The target was a DUF4189 domain-containing protein from Notoacmeibacter sp., and the sequence used may be one domain of it.

Target sequence: MKTGLLKSAFVCCMLATGLAGITPAFAQDYYGAIAYSPERGAWGWAKDYQSQDEAEDRAMEECEQRSDGTECRVATWFRNGCGSLASGPNGWGADWGNSDWEAATKAMERCSEHSKDCKVKEKICVQQ

Starting antibody Fv, with heavy (H:) and light (L:) chains each numbered sequentially: VH: QVQLQQSGPELVKPGASVKISCKASGYTFTDYYINWVKQRPGQGLEWIGRILSLYNRINYSEKFKGKATLTADKSSSTAYMHLSSLTSVDSAVYFCARRLYRPESLYVMDYWGQGTSVTVSS VL: DILLTQSPAILSVSPGERVSLSCRASQSIGQHLHWYQQRTNGSPRPLIKYASTLESGIPSRFSGSGSGTDFTLNINSVESEDIADYFCQQSFMREPTFGAGTKLELK

In silico complex, binder last:
Amino acid sequence: MKTGLLKSAFVCCMLATGLAGITPAFAQDYYGAIAYSPERGAWGWAKDYQSQDEAEDRAMEECEQRSDGTECRVATWFRNGCGSLASGPNGWGADWGNSDWEAATKAMERCSEHSKDCKVKEKICVQQ
Amino acid sequence: QVQLQQSGPELVKPGASVKISCKASGYTFTDYYINWVKQRPGQGLEWIGRILSLYNRINYSEKFKGKATLTADKSSSTAYMHLSSLTSVDSAVYFCARRLYRPESLYVMDYWGQGTSVTVSS
Amino acid sequence: DILLTQSPAILSVSPGERVSLSCRASQSIGQHLHWYQQRTNGSPRPLIKYASTLESGIPSRFSGSGSGTDFTLNINSVESEDIADYFCQQSFMREPTFGAGTKLELK
């Protein structure tokens, strides 16, 4: 995975101050997605896009670069929140939530419906 | 110079199948989705699905699952749409249209084929 | 599914008039809205991308505006070659959808 957070992370700092600059974050939705290839065990992610389609296309591109392009699919997408991917020997799960904990818990629950020994592979939150 | 050339008109009986081709030229075929769009006379446009030949990535509208099957041949830069079990509601003009696959903006279908008329008559 | 509602369905105008065609989205789509022209027996061609960006080769009498749910295509001074159907399309969701169109007639 490339260190591709540079552009989005630099903009998000104004949200951390939290005092009066709520208008841009309040008016702006941020999208993310996770794509996964169960056959290859590879995944990709995207965050801080302005549409679902852009986020999903980027996550798919990252997944396909880490695999031979076979069997990548969007595992989850999320708006103004977090996504997570979990996998085990016999299955996987993905979900989203308002926090990385919520997303990871739900991804583990979905994974556990299909496999034992599930582990969280990824947690991603968009800038809010 | 970008061109999408579709196969010619089809006149068929109910229950038949057709396969429409869309041959691309003047650009790198694997950089673009090929979308398929249905237009019945005097009506709007309905998206059927799209295919990205680079990864064989295919998306269908739920309405057209089971009706349409999309394929592509990278070596001939040609996309295909197979329509099965045709009935009168399938009579329409079908367009192919390209859309840049890259994740950033400009998600417009910028070049369209000339359309393929399919007529299902008893 | 994102529903795009275009109005009016048919618009009759005289040469030289300014016209505005409306497209409303059933939810916010930011600026992910595109406009196409389709002349009789022709294929759609893009006019405006991303709500307001004019496509190369399109006359400057065409312009687009809006964001969120309300979008407008303007033709500053209608010419006879502008007689066509006009469609909006969203690229916000994975499944694109189109408006039903506005038929522009010269009268």

All structures and effects on binding described here were computed, not measured.

## Variant 1: L:H32N

The swap L:H32N was predicted to make the antibody bind much more weakly than the starting design. In CDR-L1, L:His32 had rested against target Gln50 and Ser51 and formed a hydrogen bond with target Glu54. Asparagine is also polar, but it is shorter and has no ring, so it may have been unable to replace these contacts in this setting. No reliable binding pose emerged, and the starting sequence remained the working design.

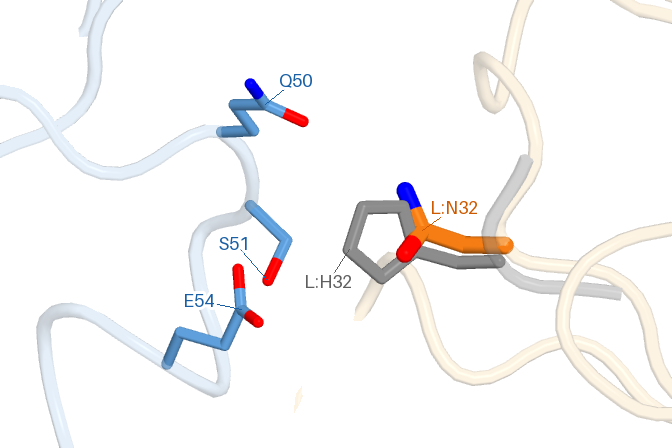
L:H32N is overlaid on the earlier pose near target Gln50, Ser51 and Glu54, with the old side chain in gray, the new one in orange and target residues in blue. Each close-up shows one of several predicted models, with close polar atoms joined by dashes; a bond that most other predictions lack is treated as absent in the text.

## Variant 2: L:H32N and L:F92S

With L:H32N and L:F92S together, the modelled interaction got stronger. L:Asn32 hydrogen-bonded to the backbone of target Gln50 in place of the histidine's contacts. In CDR-L3, L:Phe92 had packed against target Tyr31 and Ser51 and made a backbone-to-backbone hydrogen bond with target Asp53. L:Ser92 gave up that packing and paired its backbone with target Gln52 instead, while L:Arg94 gained a backbone hydrogen bond to the same residue.

The asparagine that had fared badly alone was thus acceptable alongside serine. Removing the bulky phenyl ring may have let the light-chain loops settle differently against the target, although L:F92S was never tested by itself. Both swaps entered the working design.

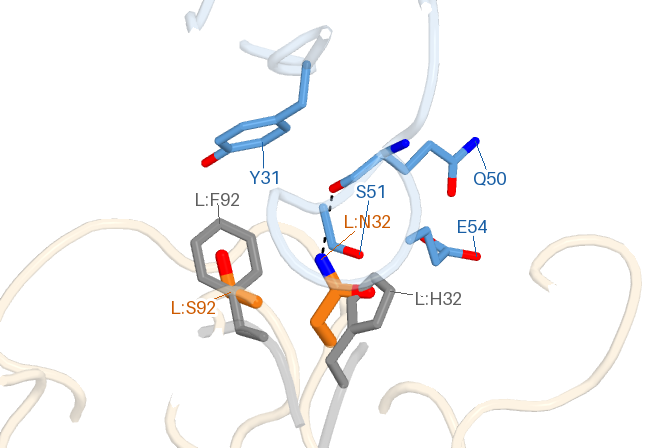
L:F92S and L:H32N are shown with target Tyr31, Gln50, Ser51 and Glu54.

## Variant 3: L:Q31N

L:Q31N gave a variant predicted to bind far more weakly than the working design. L:Gln31, in CDR-L1, had no consistent contact with the target. The shorter asparagine only grazed target Gln50, and L:Ser92 picked up a hydrogen bond to target Tyr31. These small changes did not explain so large a loss, and glutamine was retained.

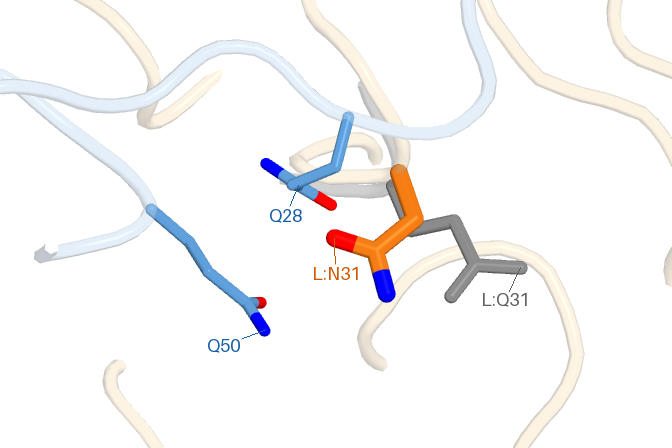
L:Q31N is shown with target Gln28 and Gln50.

## Variant 4: H:R102S and L:R94K

Combining H:R102S with L:R94K made the modelled interaction much weaker. H:Arg102 in CDR-H3 had formed a salt bridge with target Glu61, and L:Arg94 in CDR-L3 had formed one with target Glu56, besides its backbone hydrogen bond to target Gln52. Serine cannot supply a positive charge, and lysine keeps the charge but lacks arginine's broad, flat hydrogen-bonding group. The variant could not be placed on the target with confidence. Either swap could have been responsible, and neither was kept.

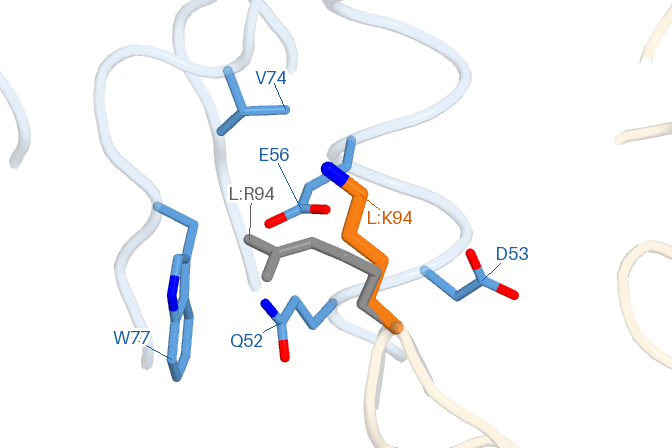
L:R94K is overlaid on the earlier pose near target Gln52, Asp53, Glu56, Val74 and Trp77.

## Variant 5: H:Y107F and L:R94D

The variant carrying H:Y107F and L:R94D was predicted to bind much more weakly. H:Tyr107 in CDR-H3 had lain against target Asp53, Glu54 and Asp57, hydrogen-bonding to the last. Phenylalanine preserves the ring but has no hydroxyl to offer this acidic patch. At L:94, aspartate put a negative charge where arginine had paired with target Glu56, which would be expected to repel. No dependable pose was obtained, the effects of the swaps could not be separated, and both were discarded.

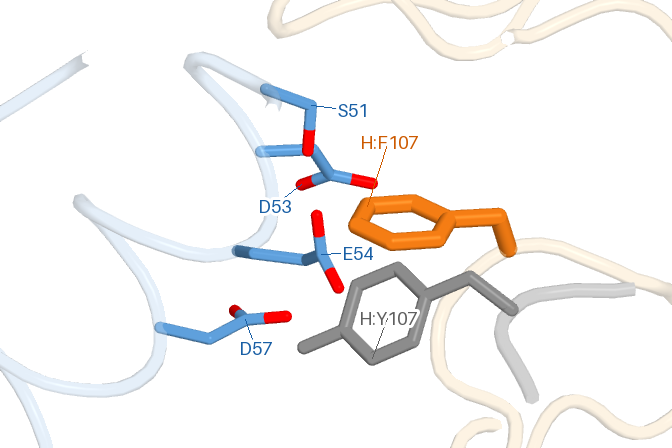
H:Y107F is overlaid on the earlier pose near target Ser51, Asp53, Glu54 and Asp57.

## Variant 6: L:Y50H and L:M93K

After L:Y50H and L:M93K, the modelled interaction got far weaker. L:Tyr50 in CDR-L2 had made no lasting target contact, whereas L:Met93 in CDR-L3 had packed against target Gln52 and Trp77. Methionine's flexible, nonpolar chain suits a tryptophan surface, and lysine's charged tip may have been costly there. The histidine could also have contributed indirectly, since the pose became too uncertain to show what either residue did. The working design was unchanged.

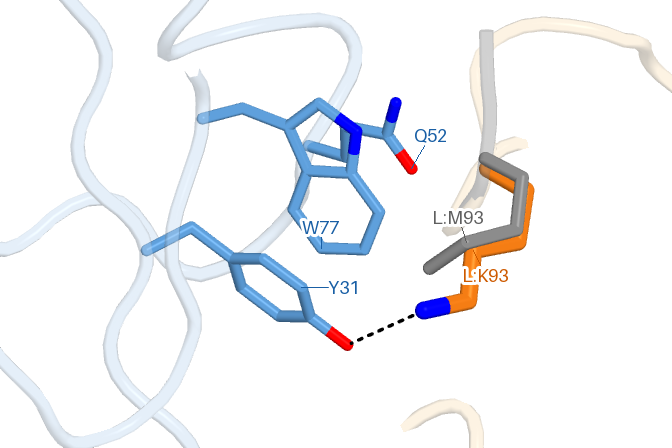
L:M93K is shown with target Tyr31, Gln52 and Trp77.

## Variant 7: H:L54K

With H:L54K, the antibody was predicted to bind more tightly. Neither leucine nor lysine at this CDR-H2 position touched the target consistently, so direct contacts did not account for the gain. One possibility is that an added positive charge suited the acidic target helix at longer range. The swap was carried into the working design.

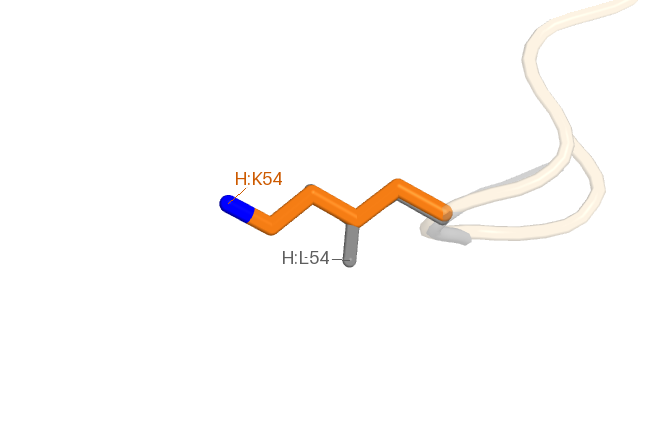
H:L54K is shown with no target residue close enough to be drawn.

## Variant 8: H:R50P

H:R50P weakened the modelled interaction greatly. H:Arg50, at the start of CDR-H2, had formed a salt bridge with target Asp53. Proline removed both the charge and the reach needed for that pairing, and its constrained backbone may also have distorted the strand. The complex no longer had a well-defined pose, and arginine stayed.

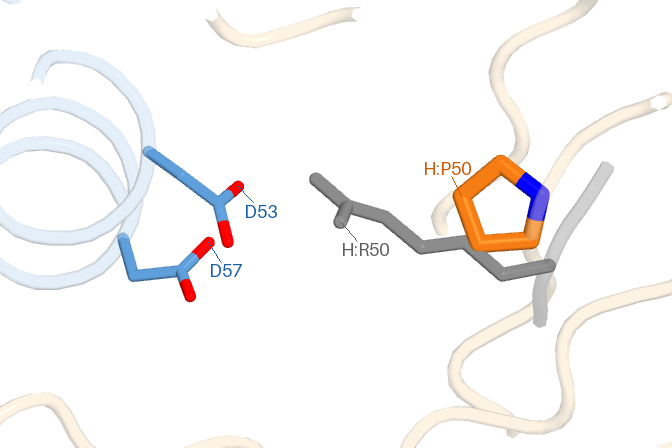
H:R50P is shown with target Asp53 and Asp57.

## Variant 9: H:Y55V and L:R94Q

Together, H:Y55V and L:R94Q were predicted to make the antibody bind far more weakly. H:Tyr55 in CDR-H2 had packed against target Glu64 and Gly69, a surface that the much smaller valine would be unlikely to cover. Glutamine at L:94 could still form hydrogen bonds, but not the salt bridge to target Glu56. No convincing pose was found, and both swaps were dropped. Lysine, aspartate and glutamine at L:94 had each now accompanied a large loss, which suggested a preference for arginine, though each had come with another swap.

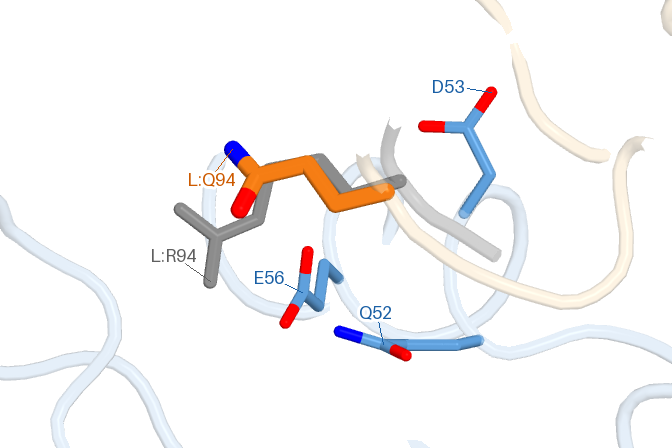
L:R94Q is shown with target Gln52, Asp53 and Glu56.

## Variant 10: H:Y101L and H:S105Y

The modelled interaction got much weaker with H:Y101L and H:S105Y, both in CDR-H3. H:Tyr101 had packed against target Glu61 and hydrogen-bonded to it. Leucine, which has no polar group on its side chain, lost those contacts and merely brushed target Asp57. Position H:105 made no regular contact as either serine or tyrosine. Losing the hold on Glu61 was the more visible explanation, but the added bulk at H:105 might also have altered the loop. Neither swap was adopted.

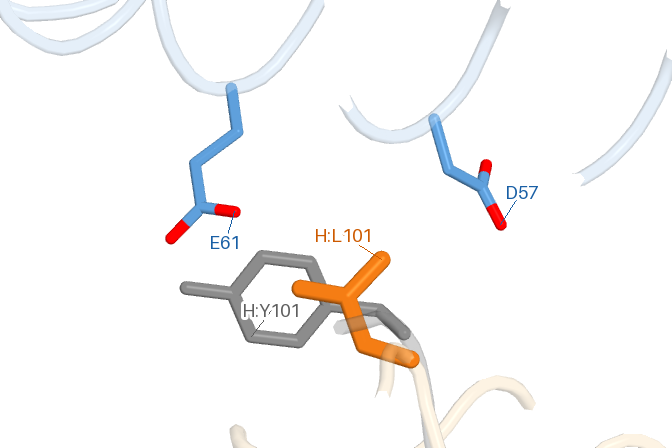
H:Y101L is shown with target Asp57 and Glu61.

## Variant 11: H:L100S

H:L100S produced a variant predicted to bind more tightly. This CDR-H3 position had no persistent target contact before or after the swap. Elsewhere, H:Tyr55 gained packing against target Glu61, and L:Ser92 gained a backbone-to-backbone hydrogen bond with target Asp53. The benefit therefore appeared indirect, perhaps because a smaller residue between H:Arg99 and H:Tyr101 let the loop and its neighbours seat more closely. Serine became part of the working design.

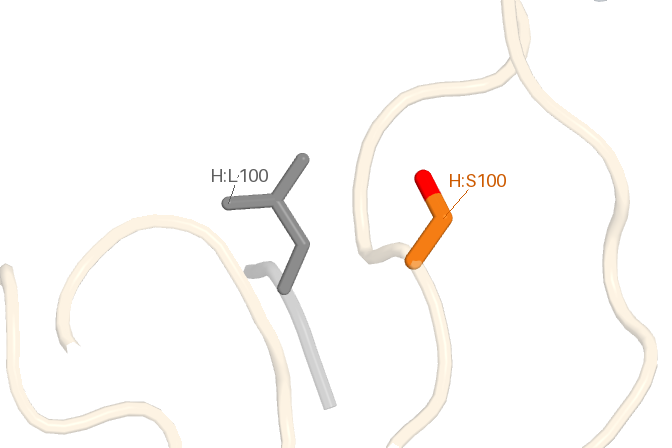
H:L100S is shown with no target residue near enough to be drawn.

## Variant 12: L:N32T

Under L:N32T, the modelled interaction got weaker. L:Asn32 had hydrogen-bonded to the backbone of target Gln50, whereas threonine only packed against that residue. Threonine's hydroxyl sits closer to the main chain than asparagine's amide and probably could not reach the same partner. Asparagine was kept.

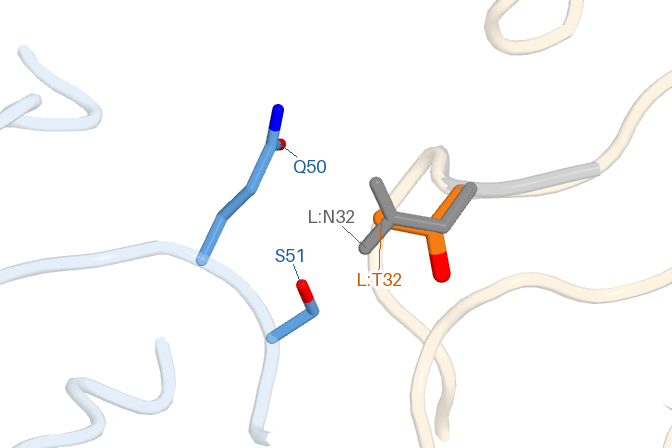
L:N32T is shown with target Gln50 and Ser51.

## Variant 13: H:R50Y

The antibody bearing H:R50Y was predicted to bind much more weakly. Tyrosine is large and can donate a hydrogen bond, but it could not reproduce the salt bridge from H:Arg50 to target Asp53, and no trustworthy pose resulted. Because tyrosine lacks proline's backbone constraint, the similar outcomes pointed to loss of the charged arginine side chain as the shared cause. The swap was not retained.

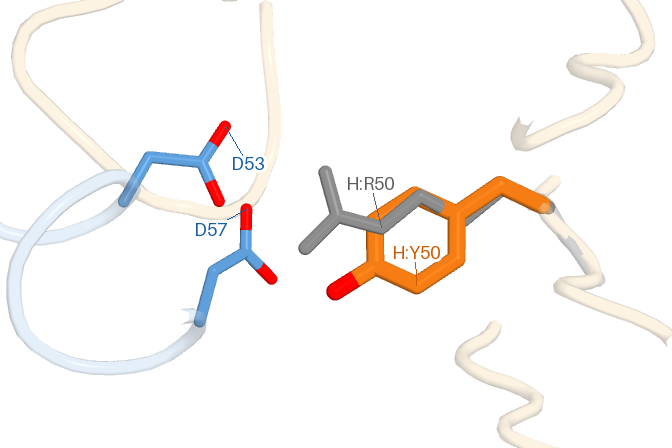
H:R50Y is overlaid on the earlier pose near target Asp53 and Asp57.

## Variant 14: H:Y33R

H:Y33R left the modelled interaction far weaker. In CDR-H1, H:Tyr33 had both packed against target Asp57 and hydrogen-bonded to it. Arginine might seem a natural partner for aspartate, but H:Arg57 and H:Arg99 already paired with that residue. A further positive charge may have crowded them while sacrificing the ring's packing, although the pose was too uncertain to confirm this. Tyrosine remained in place.

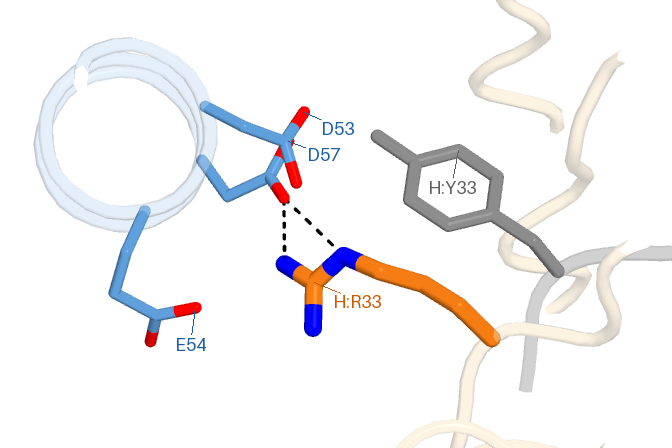
H:Y33R is shown with target Asp53, Glu54 and Asp57.

## Variant 15: H:Y33K and H:E104P

With H:Y33K and H:E104P, the antibody was predicted to bind more weakly. H:Lys33 formed a salt bridge with target Asp57 in place of tyrosine's hydrogen bond and packing. In CDR-H3, H:Glu104 had paired with target Arg58, and proline made no stable contact. H:Arg102 gained packing against target Glu61, but H:Tyr55 lost its own, and the backbone bond between L:Ser92 and target Asp53 disappeared. The new salt bridge evidently did not offset the losses, which could not be assigned to either swap alone. Both were set aside.

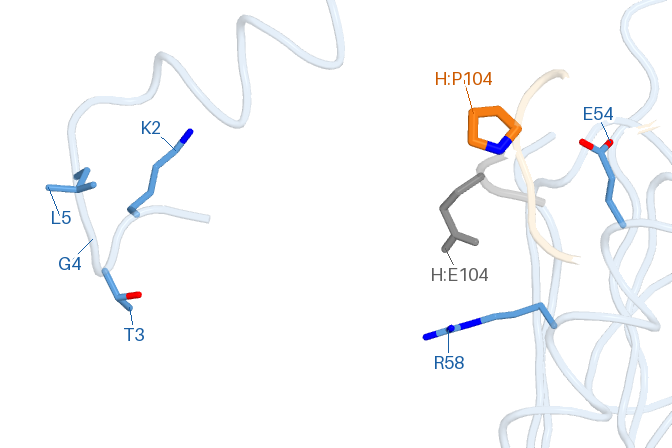
H:E104P is shown with target Lys2, Thr3, Gly4, Leu5, Glu54 and Arg58.

## Variant 16: H:P103R

The modelled interaction got weaker with H:P103R. H:Pro103 in CDR-H3 had nestled against target Tyr49, Glu54 and Arg58, while arginine found no steady partner. H:Arg102 gained packing against target Glu61, but the hydrogen bond from H:Tyr101 to that residue was lost. So were the salt bridge from H:Glu104 to target Arg58 and the backbone bond from L:Ser92 to target Asp53. Proline probably both filled this site and held the loop in shape, and a positive charge near target Arg58 may have been unfavorable. Proline was kept.

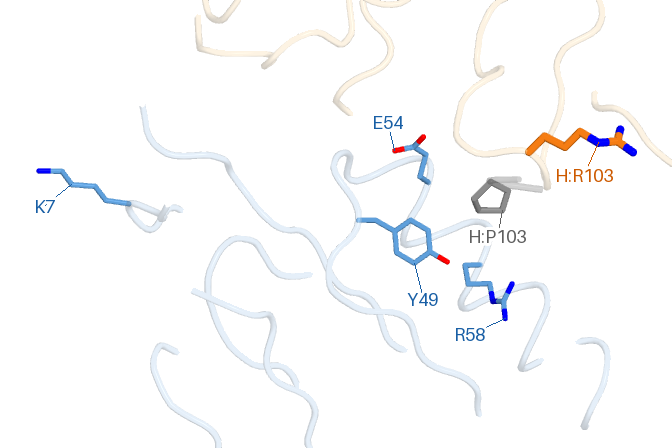
H:P103R is shown with target Lys7, Tyr49, Glu54 and Arg58.

## The final design

The best design was variant 11, which carried L:H32N, L:F92S, H:L54K and H:L100S. It was predicted to bind far more tightly than the starting design, and its interface was modelled with confidence.

Final sequence: VH: QVQLQQSGPELVKPGASVKISCKASGYTFTDYYINWVKQRPGQGLEWIGRILSKYNRINYSEKFKGKATLTADKSSSTAYMHLSSLTSVDSAVYFCARRSYRPESLYVMDYWGQGTSVTVSS VL: DILLTQSPAILSVSPGERVSLSCRASQSIGQNLHWYQQRTNGSPRPLIKYASTLESGIPSRFSGSGSGTDFTLNINSVESEDIADYFCQQSSMREPTFGAGTKLELK

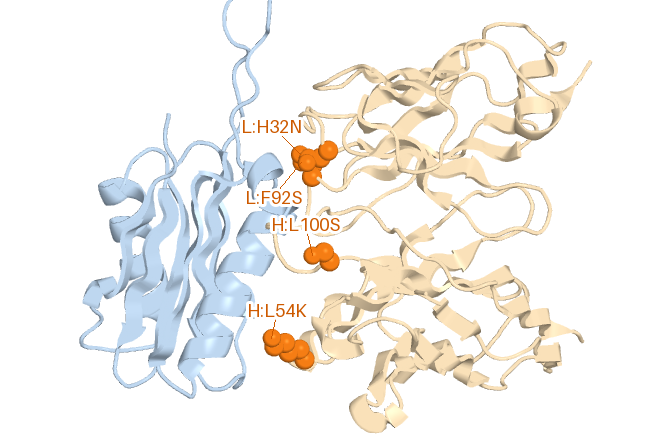
The whole final complex is shown with the target in pale blue, the antibody in pale orange and side chains that differ from the start as orange spheres.

## What the predictions favored

The predictions favored arginines and tyrosines facing the target's acidic helix. H:Arg50 paired with target Asp53, H:Arg99 with Asp53 and Asp57, H:Arg57 with Asp57 and Glu64, H:Arg102 with Glu61, and L:Arg94 with Glu56. Of these, only H:Arg50 was tested in isolation, and H:Arg57 and H:Arg99 were never varied. Tyrosines at H:33, H:101 and H:107 combined packing with hydrogen bonds to target Asp57 or Glu61, and H:Tyr55 lay against target Glu61 and Glu64. Around target Arg58, the preferred residues were a compact proline at H:103 and a negatively charged glutamate at H:104.

In the light chain, the models favored small polar residues as a pair, with L:Asn32 and L:Ser92 bonding to the target backbone at Gln50, Gln52 and Asp53. Nonpolar L:Met93 covered target Trp77. Away from direct contact, lysine at H:54 and serine at H:100 were each preferred to leucine.

The predictions argued against removing the salt-bridging arginines, trading the interface tyrosines for nonpolar or basic residues, shortening L:Gln31, and placing asparagine at L:32 while L:92 remained phenylalanine. Despite the acidic surface, extra positive charge was disfavored where it displaced a well-packed residue, as at H:33 and H:103.